# Nanobody variants against a Nocardia STAS domain-containing protein

The target is a STAS domain-containing protein from Nocardia: MSATAALHHADELRRHEERTSHSSRMWSAYSNERANYVIARVEGELDAALDGDFKTLLARCRSGGCPVVILDLRATTFMGIRAAAALAAAKTRAWHEGTELRVVSGRKEVERVLEVAGVRPLFRYYPTMRAALQD

The starting nanobody, numbered sequentially rather than by an antibody scheme, is: EVQLVESGGGLVQPGRSLTLSCAASGFTVSSYNMGWYRQAPGKQRELVAAIELRWTSYADSVKGRFTISRDNAKNSIYLQMNSLRPEDTALYYCAAGKSGPRELYWGQGTQVTVSS

Backbone model:
């Protein structure tokens, strides 16, 4: 799925931008034809070592012009407090700029960090990616 | 009924400071995503600063100079504008909305003019 590739270069129909560390991977993918949404996914541990990379991912997804960005954290095994704060700040700014940031999470550890950081009330609960896309 | 009323605009010299206020009625500012926007003549309206819960965000052009804040007791938000520049001249609007379907409520605006 590569709306980003269609928007930047004609050489690829779809492009996933992969951002990695030793224990974690991040990437994003755009809807192909209408640039209706971006899905950004983080796998593994989202700890302090990745704070800059995570902020960069969120900024790129926000600036892509899509009305919806879905952060898929279903494979995220750990989330630090600073990453939760970055997510909150990104949601608040993006919404005013015309982009709604949604979060899908399936792990209790991540949900607990969102609750403890005071971030959970900013986001609607989505039980599935389909629900987040169709909202 | 939802109302947002801005005040505090005016004519000021470059380098000076000004505080804008936005009083809300019909809802509680602490439960909304609140923002300050501005629109200069011939330009698009742009977000200046936003606050939701304890989280704030700023346009790059105003970071370090402007501060958004909220006073829940007065059901109001504020924009402290320091080190004002001529390019900050604009009509400033308060806005409020909740997450989900994007619906924004707007004030009437307060004019800020920065000129020698």
């Amino acid at each position: 799925m590569s709306a980003t590739a269609a928007l930047h270069h004609a050489d690829e129909l779809r492009r996933h931008e992969e951002r990695t560390s030793h224990s974690s991977r991040m990437w994003s993918a755009y809807s192909n034809e209408r640039a209706n949404y971006v899905i950004a996914r983080v796998e593994g541990e989202l700890d302090a070592a990745l704070d800059g990379d995570f902020k960069t991912l969120l900024a790129r997804c926000r600036s892509g012009g899509c009305p919806v960005v879905i952060l898929d954290l279903r494979a995220t095994t750990f989330m630090g407090i600073r990453a939760a704060a970055a997510l909150a700040a990104a949601k608040t700014r993006a919404w005013h700029e015309g982009t709604e940031l949604r979060v899908v999470s399936g792990r209790k550890e991540v949900e607990r960090v969102l609750e403890v950081a005071g971030v959970r009330p900013l986001f609607r609960y989505y039980p599935t990616m389909r629900a987040a896309l169709q909202d | 009924e939802v109302q947002l009323v801005e005040s505090g605009g005016g004519l000021v010299q470059p380098g000076r400071s000004l505080t804008l206020s936005c009083a809300a009625s019909g809802f509680t500012v602490s439960s909304y995503n609140m923002g300050w926007y501005r629109q200069a003549p011939g330009k698009q309206r742009e977000l200046v600063a936003a606050i939701e819960l304890r989280w704030t965000s700023y346009a790059d052009s105003v970071k370090g100079r402007f501060t958004i804040s909220r006073d829940n007791a007065k059901n109001s938000i504020y924009l402290q504008m320091n080190s004002l520049r001529p390019e900050d001249t604009a009509l400033y609007y308060c806005a409020a909305g909740k997450s989900g379907p994007r619906e924004l409520y707007w004030g009437q605006g307060t004019q800020v003019t920065v000129s020698s």

All structures, and all judgments of whether a change strengthens, weakens or preserves binding, are computed rather than measured.

## 1. Met34Ser and Leu53Ala

In the binder, Met34 of CDR1 grazes target His96, while Leu53 of CDR2 rests against target Pro121 and Leu122. Predicted binding is greatly weakened relative to the starting design, which remains the running best. No reliable pose emerges, and the two effects cannot be separated.

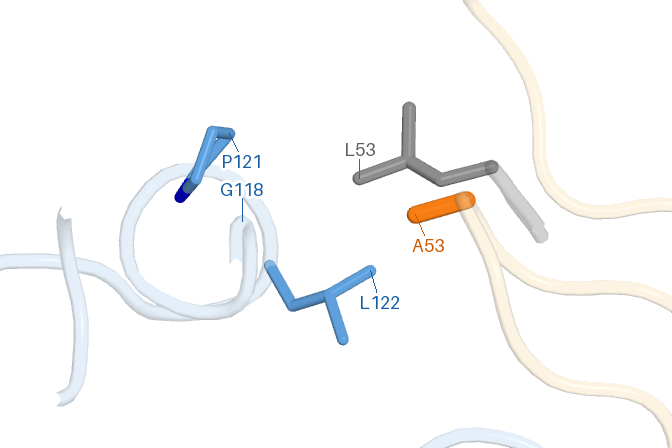
Leu53Ala is overlaid on the earlier pose, with the old side chain gray, the new one orange, and target Gly118, Pro121 and Leu122 blue. Each close-up shows one of several predicted models, with close polar atoms joined by dashes; the text counts only contacts that most of the models share.

## 2. Leu104Phe

Binder Leu104, in CDR3, lies against target Trp95. With phenylalanine here, predicted binding moves sharply downward. The mutant cannot be placed with confidence; the larger, rigid ring may fit poorly beside the tryptophan.

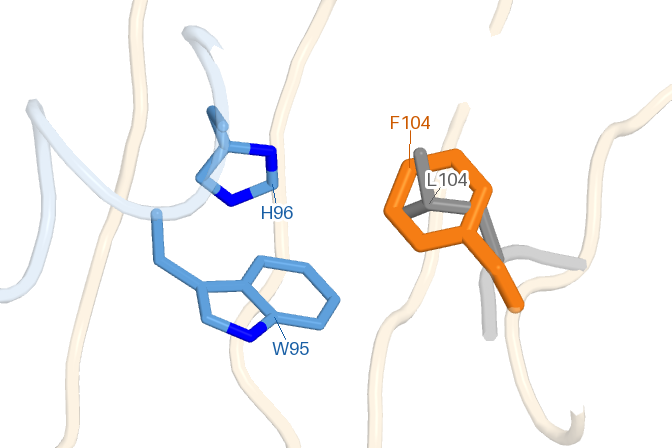
Leu104Phe is overlaid on the earlier pose beside target Trp95 and His96.

## 3. Trp55Tyr, Ser57Gln and Glu103Gly

In CDR2, Trp55 covers target Ala85, Ala88, Val119 and Leu122, and Ser57 meets target Arg93. Glu103 of CDR3 brushes target Trp95. This mutant shows far poorer predicted binding. No dependable pose results. Reduced coverage of the nonpolar patch is one possible cause.

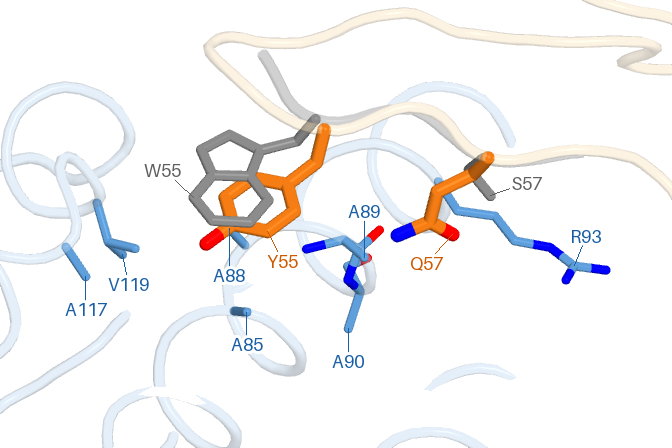
Trp55Tyr and Ser57Gln are overlaid on the earlier pose near target Ala85, Ala88, Arg93 and Val119.

## 4. Gly35Gln

Gly35 of CDR1 makes only marginal contact with target His96. Modelled binding is much weaker than for the running best. The pose is uncertain, but a position holding glycine may lack room for a side chain.

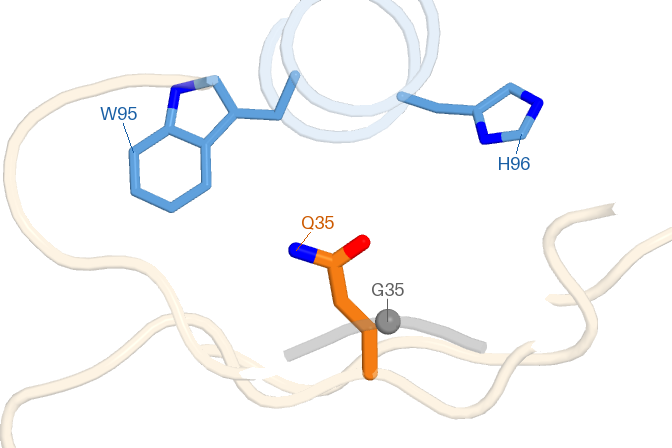
Gly35Gln is shown with target Trp95 and His96.

## 5. Ser57Phe

Binder Ser57 sits against target Arg93. Predicted binding moves in neither direction appreciably, and the change is not kept. Phenylalanine still touches that arginine. The backbone of binder Tyr58 loses its hydrogen bond to target Arg93, while that of binder Lys98 gains one to target Trp95, perhaps an even trade.

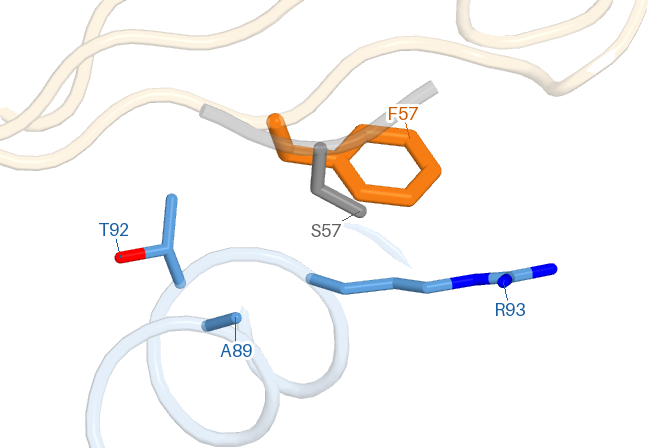
Ser57Phe is shown with target Ala89, Thr92 and Arg93.

## 6. Leu53Ile and Leu104Val

Binder Leu53 contacts target Pro121 and Leu122, and binder Leu104 contacts target Trp95. The mutant shows much poorer computed binding. It has no trustworthy pose. Both replacements stay hydrophobic but branch nearer the backbone, suggesting that shape matters at one or both sites.

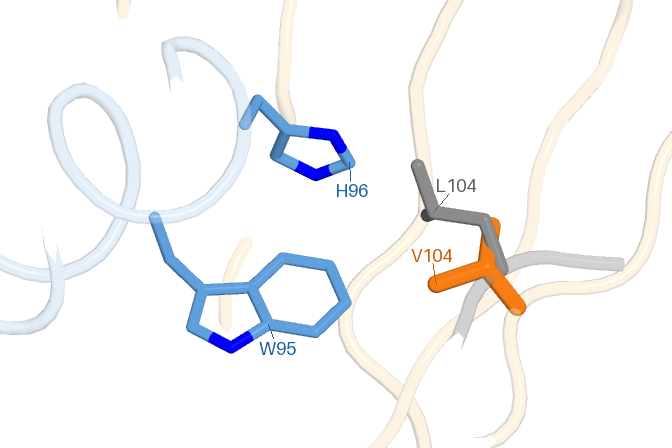
Leu104Val is overlaid on the earlier pose beside target Trp95 and His96.

## 7. Glu52Leu and Ser99Asp

Glu52 of CDR2 forms a salt bridge with target Lys91 and touches target Thr92 and Leu122. Ser99 of CDR3 hydrogen-bonds to the same lysine. Predicted binding is improved, and this mutant becomes the running best.

Leu52 nestles among target Lys91, Thr92, Trp95 and Leu122. Asp99 forms a salt bridge with target Arg124, although it also approaches the like-charged target Glu100. The pose shifts: binder Tyr37, Leu47 and Ala50 gain contacts with target Trp95, while binder Asn33 and Tyr37 lose hydrogen bonds to target His96. Leucine plausibly suits these largely nonpolar surroundings, but neither change can be credited alone.

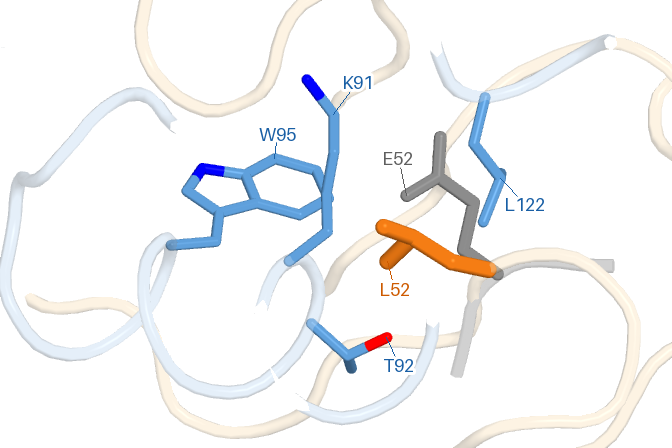
Glu52Leu is shown with target Lys91, Thr92, Trp95 and Leu122.

## 8. Met34Gly

Binder Met34 now just reaches target Trp95. Removing its side chain sends predicted binding steeply downward. Glycine makes no persistent target contact, and binder Tyr37, Leu47 and Ser57 lose interactions with target Trp95 or Thr92. Methionine probably supports the nanobody's own fold, positioning other residues.

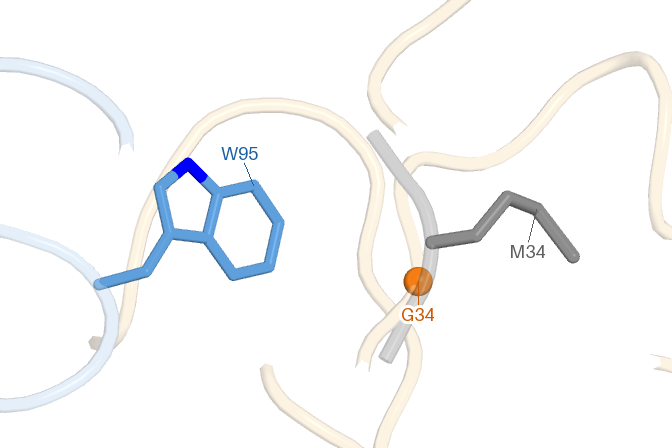
Met34Gly is shown with target Trp95.

## 9. Trp55Phe

Binder Trp55 lies over target Ala88 and Val119. The phenylalanine mutant shows poorer predicted binding. Its ring touches target Ala85, Ala88 and Ala89 but misses Val119, and binder Leu52 loses contact with target Trp95. The smaller ring may be unable to span the same patch.

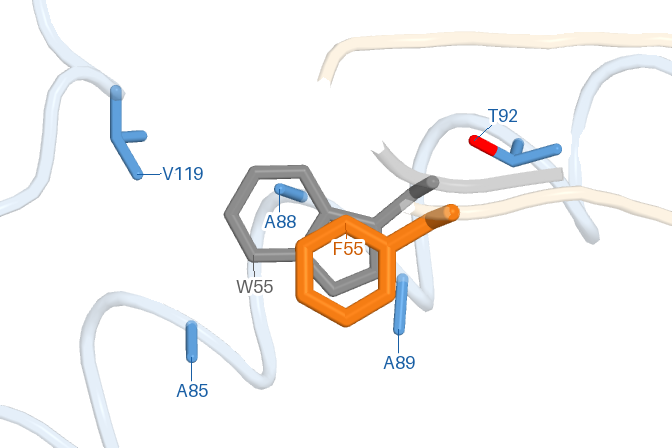
Trp55Phe is shown with target Ala85, Ala88, Ala89 and Val119.

## 10. Asn33Tyr, Ala50Ile and Leu104Val

Binder Asn33, Ala50 and Leu104, one from each CDR, all border target Trp95. Computed binding is severely weakened relative to the running best. No convincing pose is found. Enlarging two neighbours of the tryptophan while shrinking another could spoil its fit.

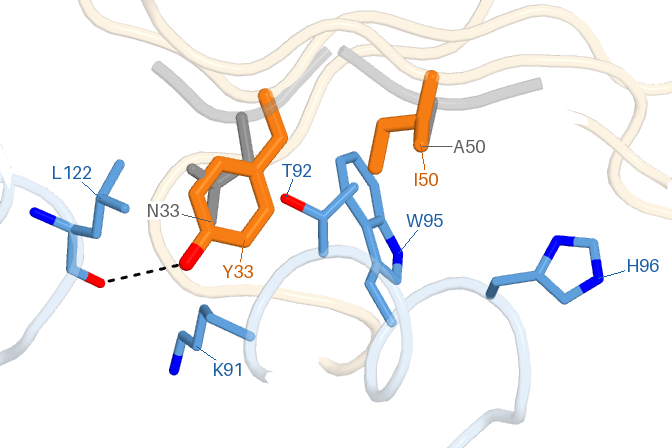
Asn33Tyr and Ala50Ile are shown with target Lys91, Thr92, Trp95 and His96.

## 11. Ser57Met

Binder Ser57 now hydrogen-bonds to target His96 and the backbone of target Thr92. With methionine, expected binding falls sharply. The pose is unresolved, but loss of the small hydroxyl side chain is a plausible cause. Phenylalanine is tolerated in mutant 5, in the earlier pose that lacks these bonds.

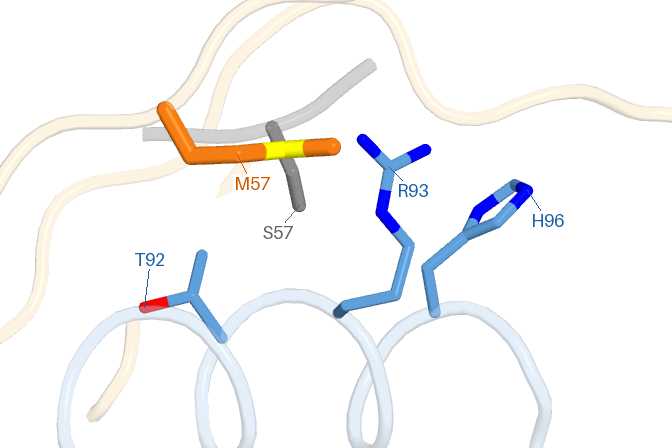
Ser57Met is shown with target Thr92, Arg93 and His96.

## 12. Gly35Asp and Arg102Ile

Binder Gly35 skims target Trp95. Arg102 of CDR3 forms salt bridges with target Glu100 and Asp135, close to the target's own Arg102 and Arg124. The mutant shows far poorer modelled binding. It cannot be positioned reliably. Crowding at binder position 35, lost salt bridges or both may contribute.

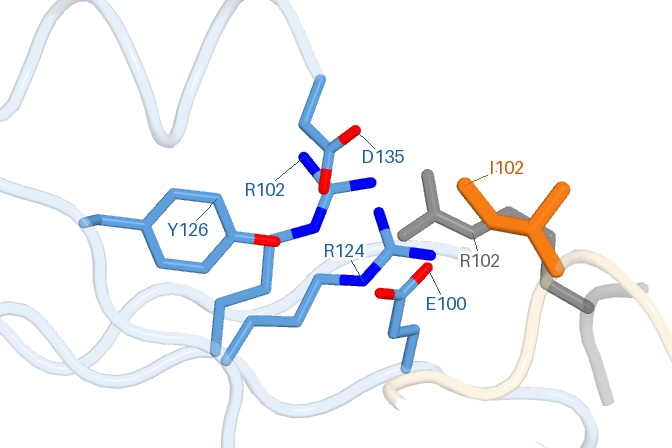
Arg102Ile is overlaid on the earlier pose near target Glu100, Arg102, Arg124 and Asp135.

## 13. Leu104Ile

Binder Leu104 still leans on target Trp95. Predicted binding is weakened relative to the running best. Isoleucine scarcely reaches the tryptophan, and the pose shifts so that binder Tyr37, Leu47 and Ala50 lose their contacts with it, although others form elsewhere. Leucine's particular shape appears to matter.

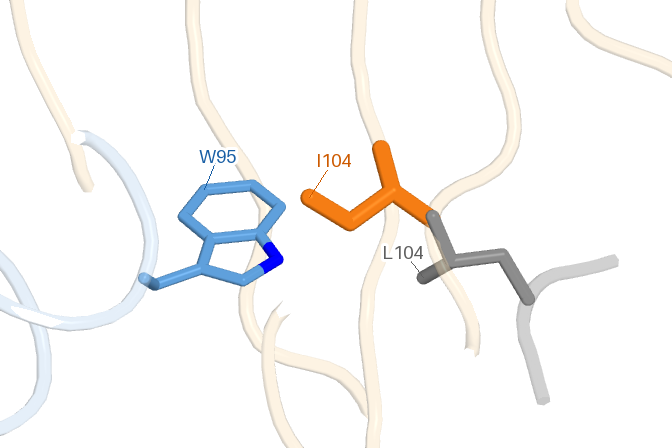
Leu104Ile is shown with target Trp95.

## 14. Leu53Ala, Asp99Tyr and Gly100Ser

Binder Leu53 touches target Leu122, binder Asp99 pairs with target Arg124 near target Glu100, and Gly100 of CDR3 grazes target Trp95. Predicted binding moves upward, making this mutant the running best.

Ala53 retains the Leu122 contact. Tyr99 rests on target Phe123 and Arg124, and its backbone hydrogen-bonds to target Lys91. Binder Ser100 and Pro101 meet target Glu100, and binder Arg102 reaches target Pro67. Broader CDR3 contact may outweigh losses around target Trp95, though no change is isolated. Alanine's acceptance here hints that Met34Ser is the liability in mutant 1.

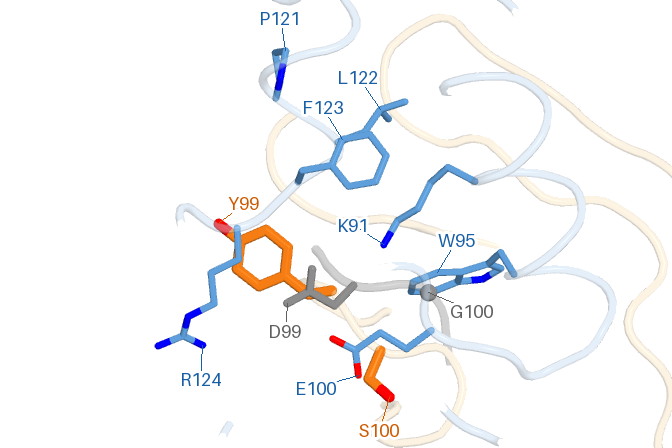
Asp99Tyr and Gly100Ser are shown with target Lys91, Glu100, Phe123 and Arg124.

## 15. Leu52Tyr and Ser100Val

Binder Leu52 lies against target Lys91 and Trp95, and binder Ser100 against target Glu100. This mutant shows much poorer predicted binding. No credible pose is obtained; either larger side chain might crowd the interface.

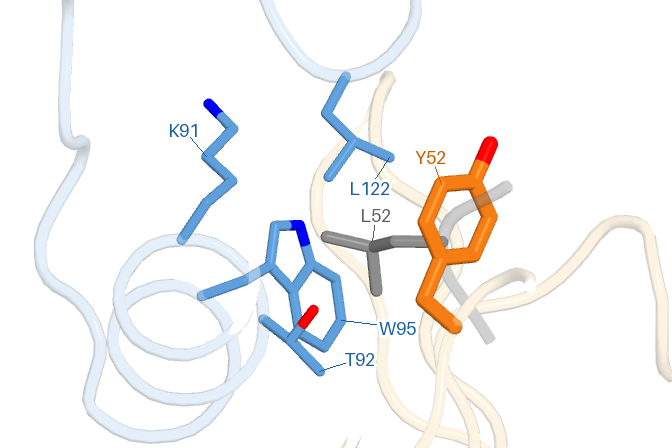
Leu52Tyr is shown with target Lys91, Thr92, Trp95 and Leu122.

## 16. Ser100Val

Binder Ser100, adjoining target Glu100, now changes alone. Computed binding is greatly weakened relative to the running best. The pose is again uncertain, and this change could by itself account for mutant 15. A branched, nonpolar side chain may suit neither the loop nor the nearby carboxylate.

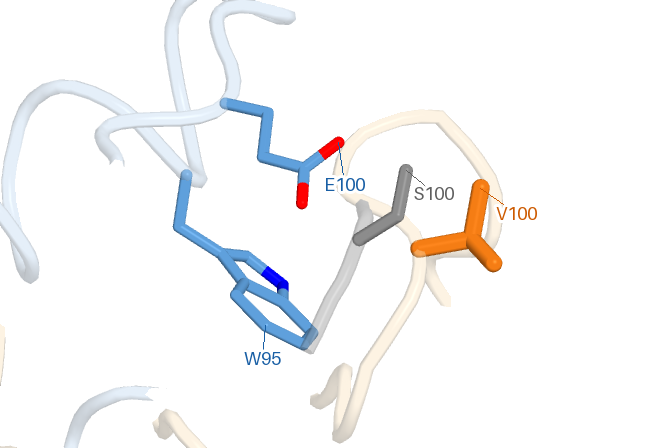
Ser100Val is shown with target Trp95 and Glu100.

## 17. Leu52Trp and Arg102Leu

Binder Leu52 touches target Lys91 and Trp95, while binder Arg102 touches target Pro67. The predicted direction of binding is downward. Both replacements keep these contacts, and Trp52 adds target Leu122, so the contacts do not explain the decline.

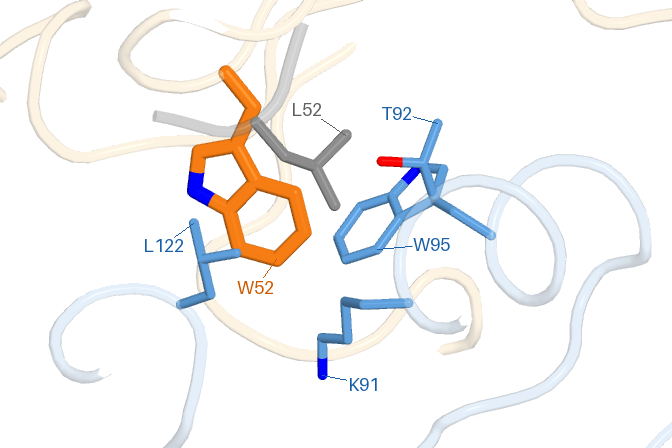
Leu52Trp is shown with target Lys91, Thr92, Trp95 and Leu122.

## 18. Tyr99Asp

Binder Tyr99 contacts target Phe123 and Arg124, with a backbone hydrogen bond to target Lys91. The aspartate mutant shows better predicted binding and becomes the running best. Asp99 gives up these interactions and sits near the like-charged target Glu100, which binder Ser100 no longer touches. The contacts offer no explanation for the gain, but tyrosine appears unnecessary for the improvement in mutant 14.

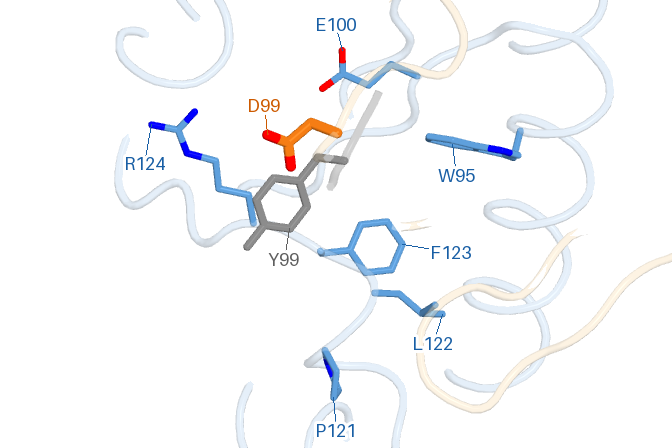
Tyr99Asp is shown with target Glu100, Phe123 and Arg124.

## The best design and what the target favors

The overall best design is mutant 18: EVQLVESGGGLVQPGRSLTLSCAASGFTVSSYNMGWYRQAPGKQRELVAAILARWTSYADSVKGRFTISRDNAKNSIYLQMNSLRPEDTALYYCAAGKDSPRELYWGQGTQVTVSS

It carries Glu52Leu, Leu53Ala, Ser99Asp and Gly100Ser. It is predicted to bind far better than the start, with moderate confidence in the modelled interface.

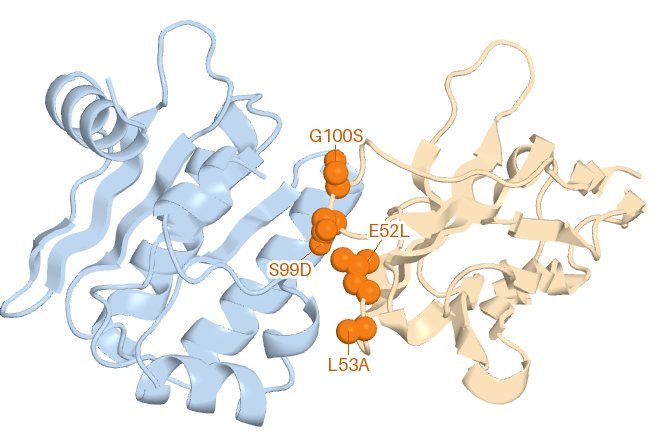
The final complex shows the target in pale blue, the binder in pale orange and side chains differing from the start as orange spheres.

The predictions favor a binder that surrounds target Trp95, here with Asn33, Leu47, Leu52, Pro101 and Leu104. At binder position 104, leucine is preferred over isoleucine or phenylalanine. They also favor the broad ring of binder Trp55 across target Ala88, Val119 and Leu122, and a small polar Ser57 hydrogen-bonding to target His96. Binder Arg54 and Arg102 add hydrogen bonds to the target backbone at Ala117 and Gly98, respectively.

Binder Ala53 and Ser100 are favored as a pair, and aspartate outranks tyrosine at position 99 despite its acidic neighbour. The predictions argue against removing the side chain of binder Met34, adding bulk at Gly35 or placing valine at position 100. Aromatic residues at binder position 52 also fare poorly, although they appear only alongside other changes.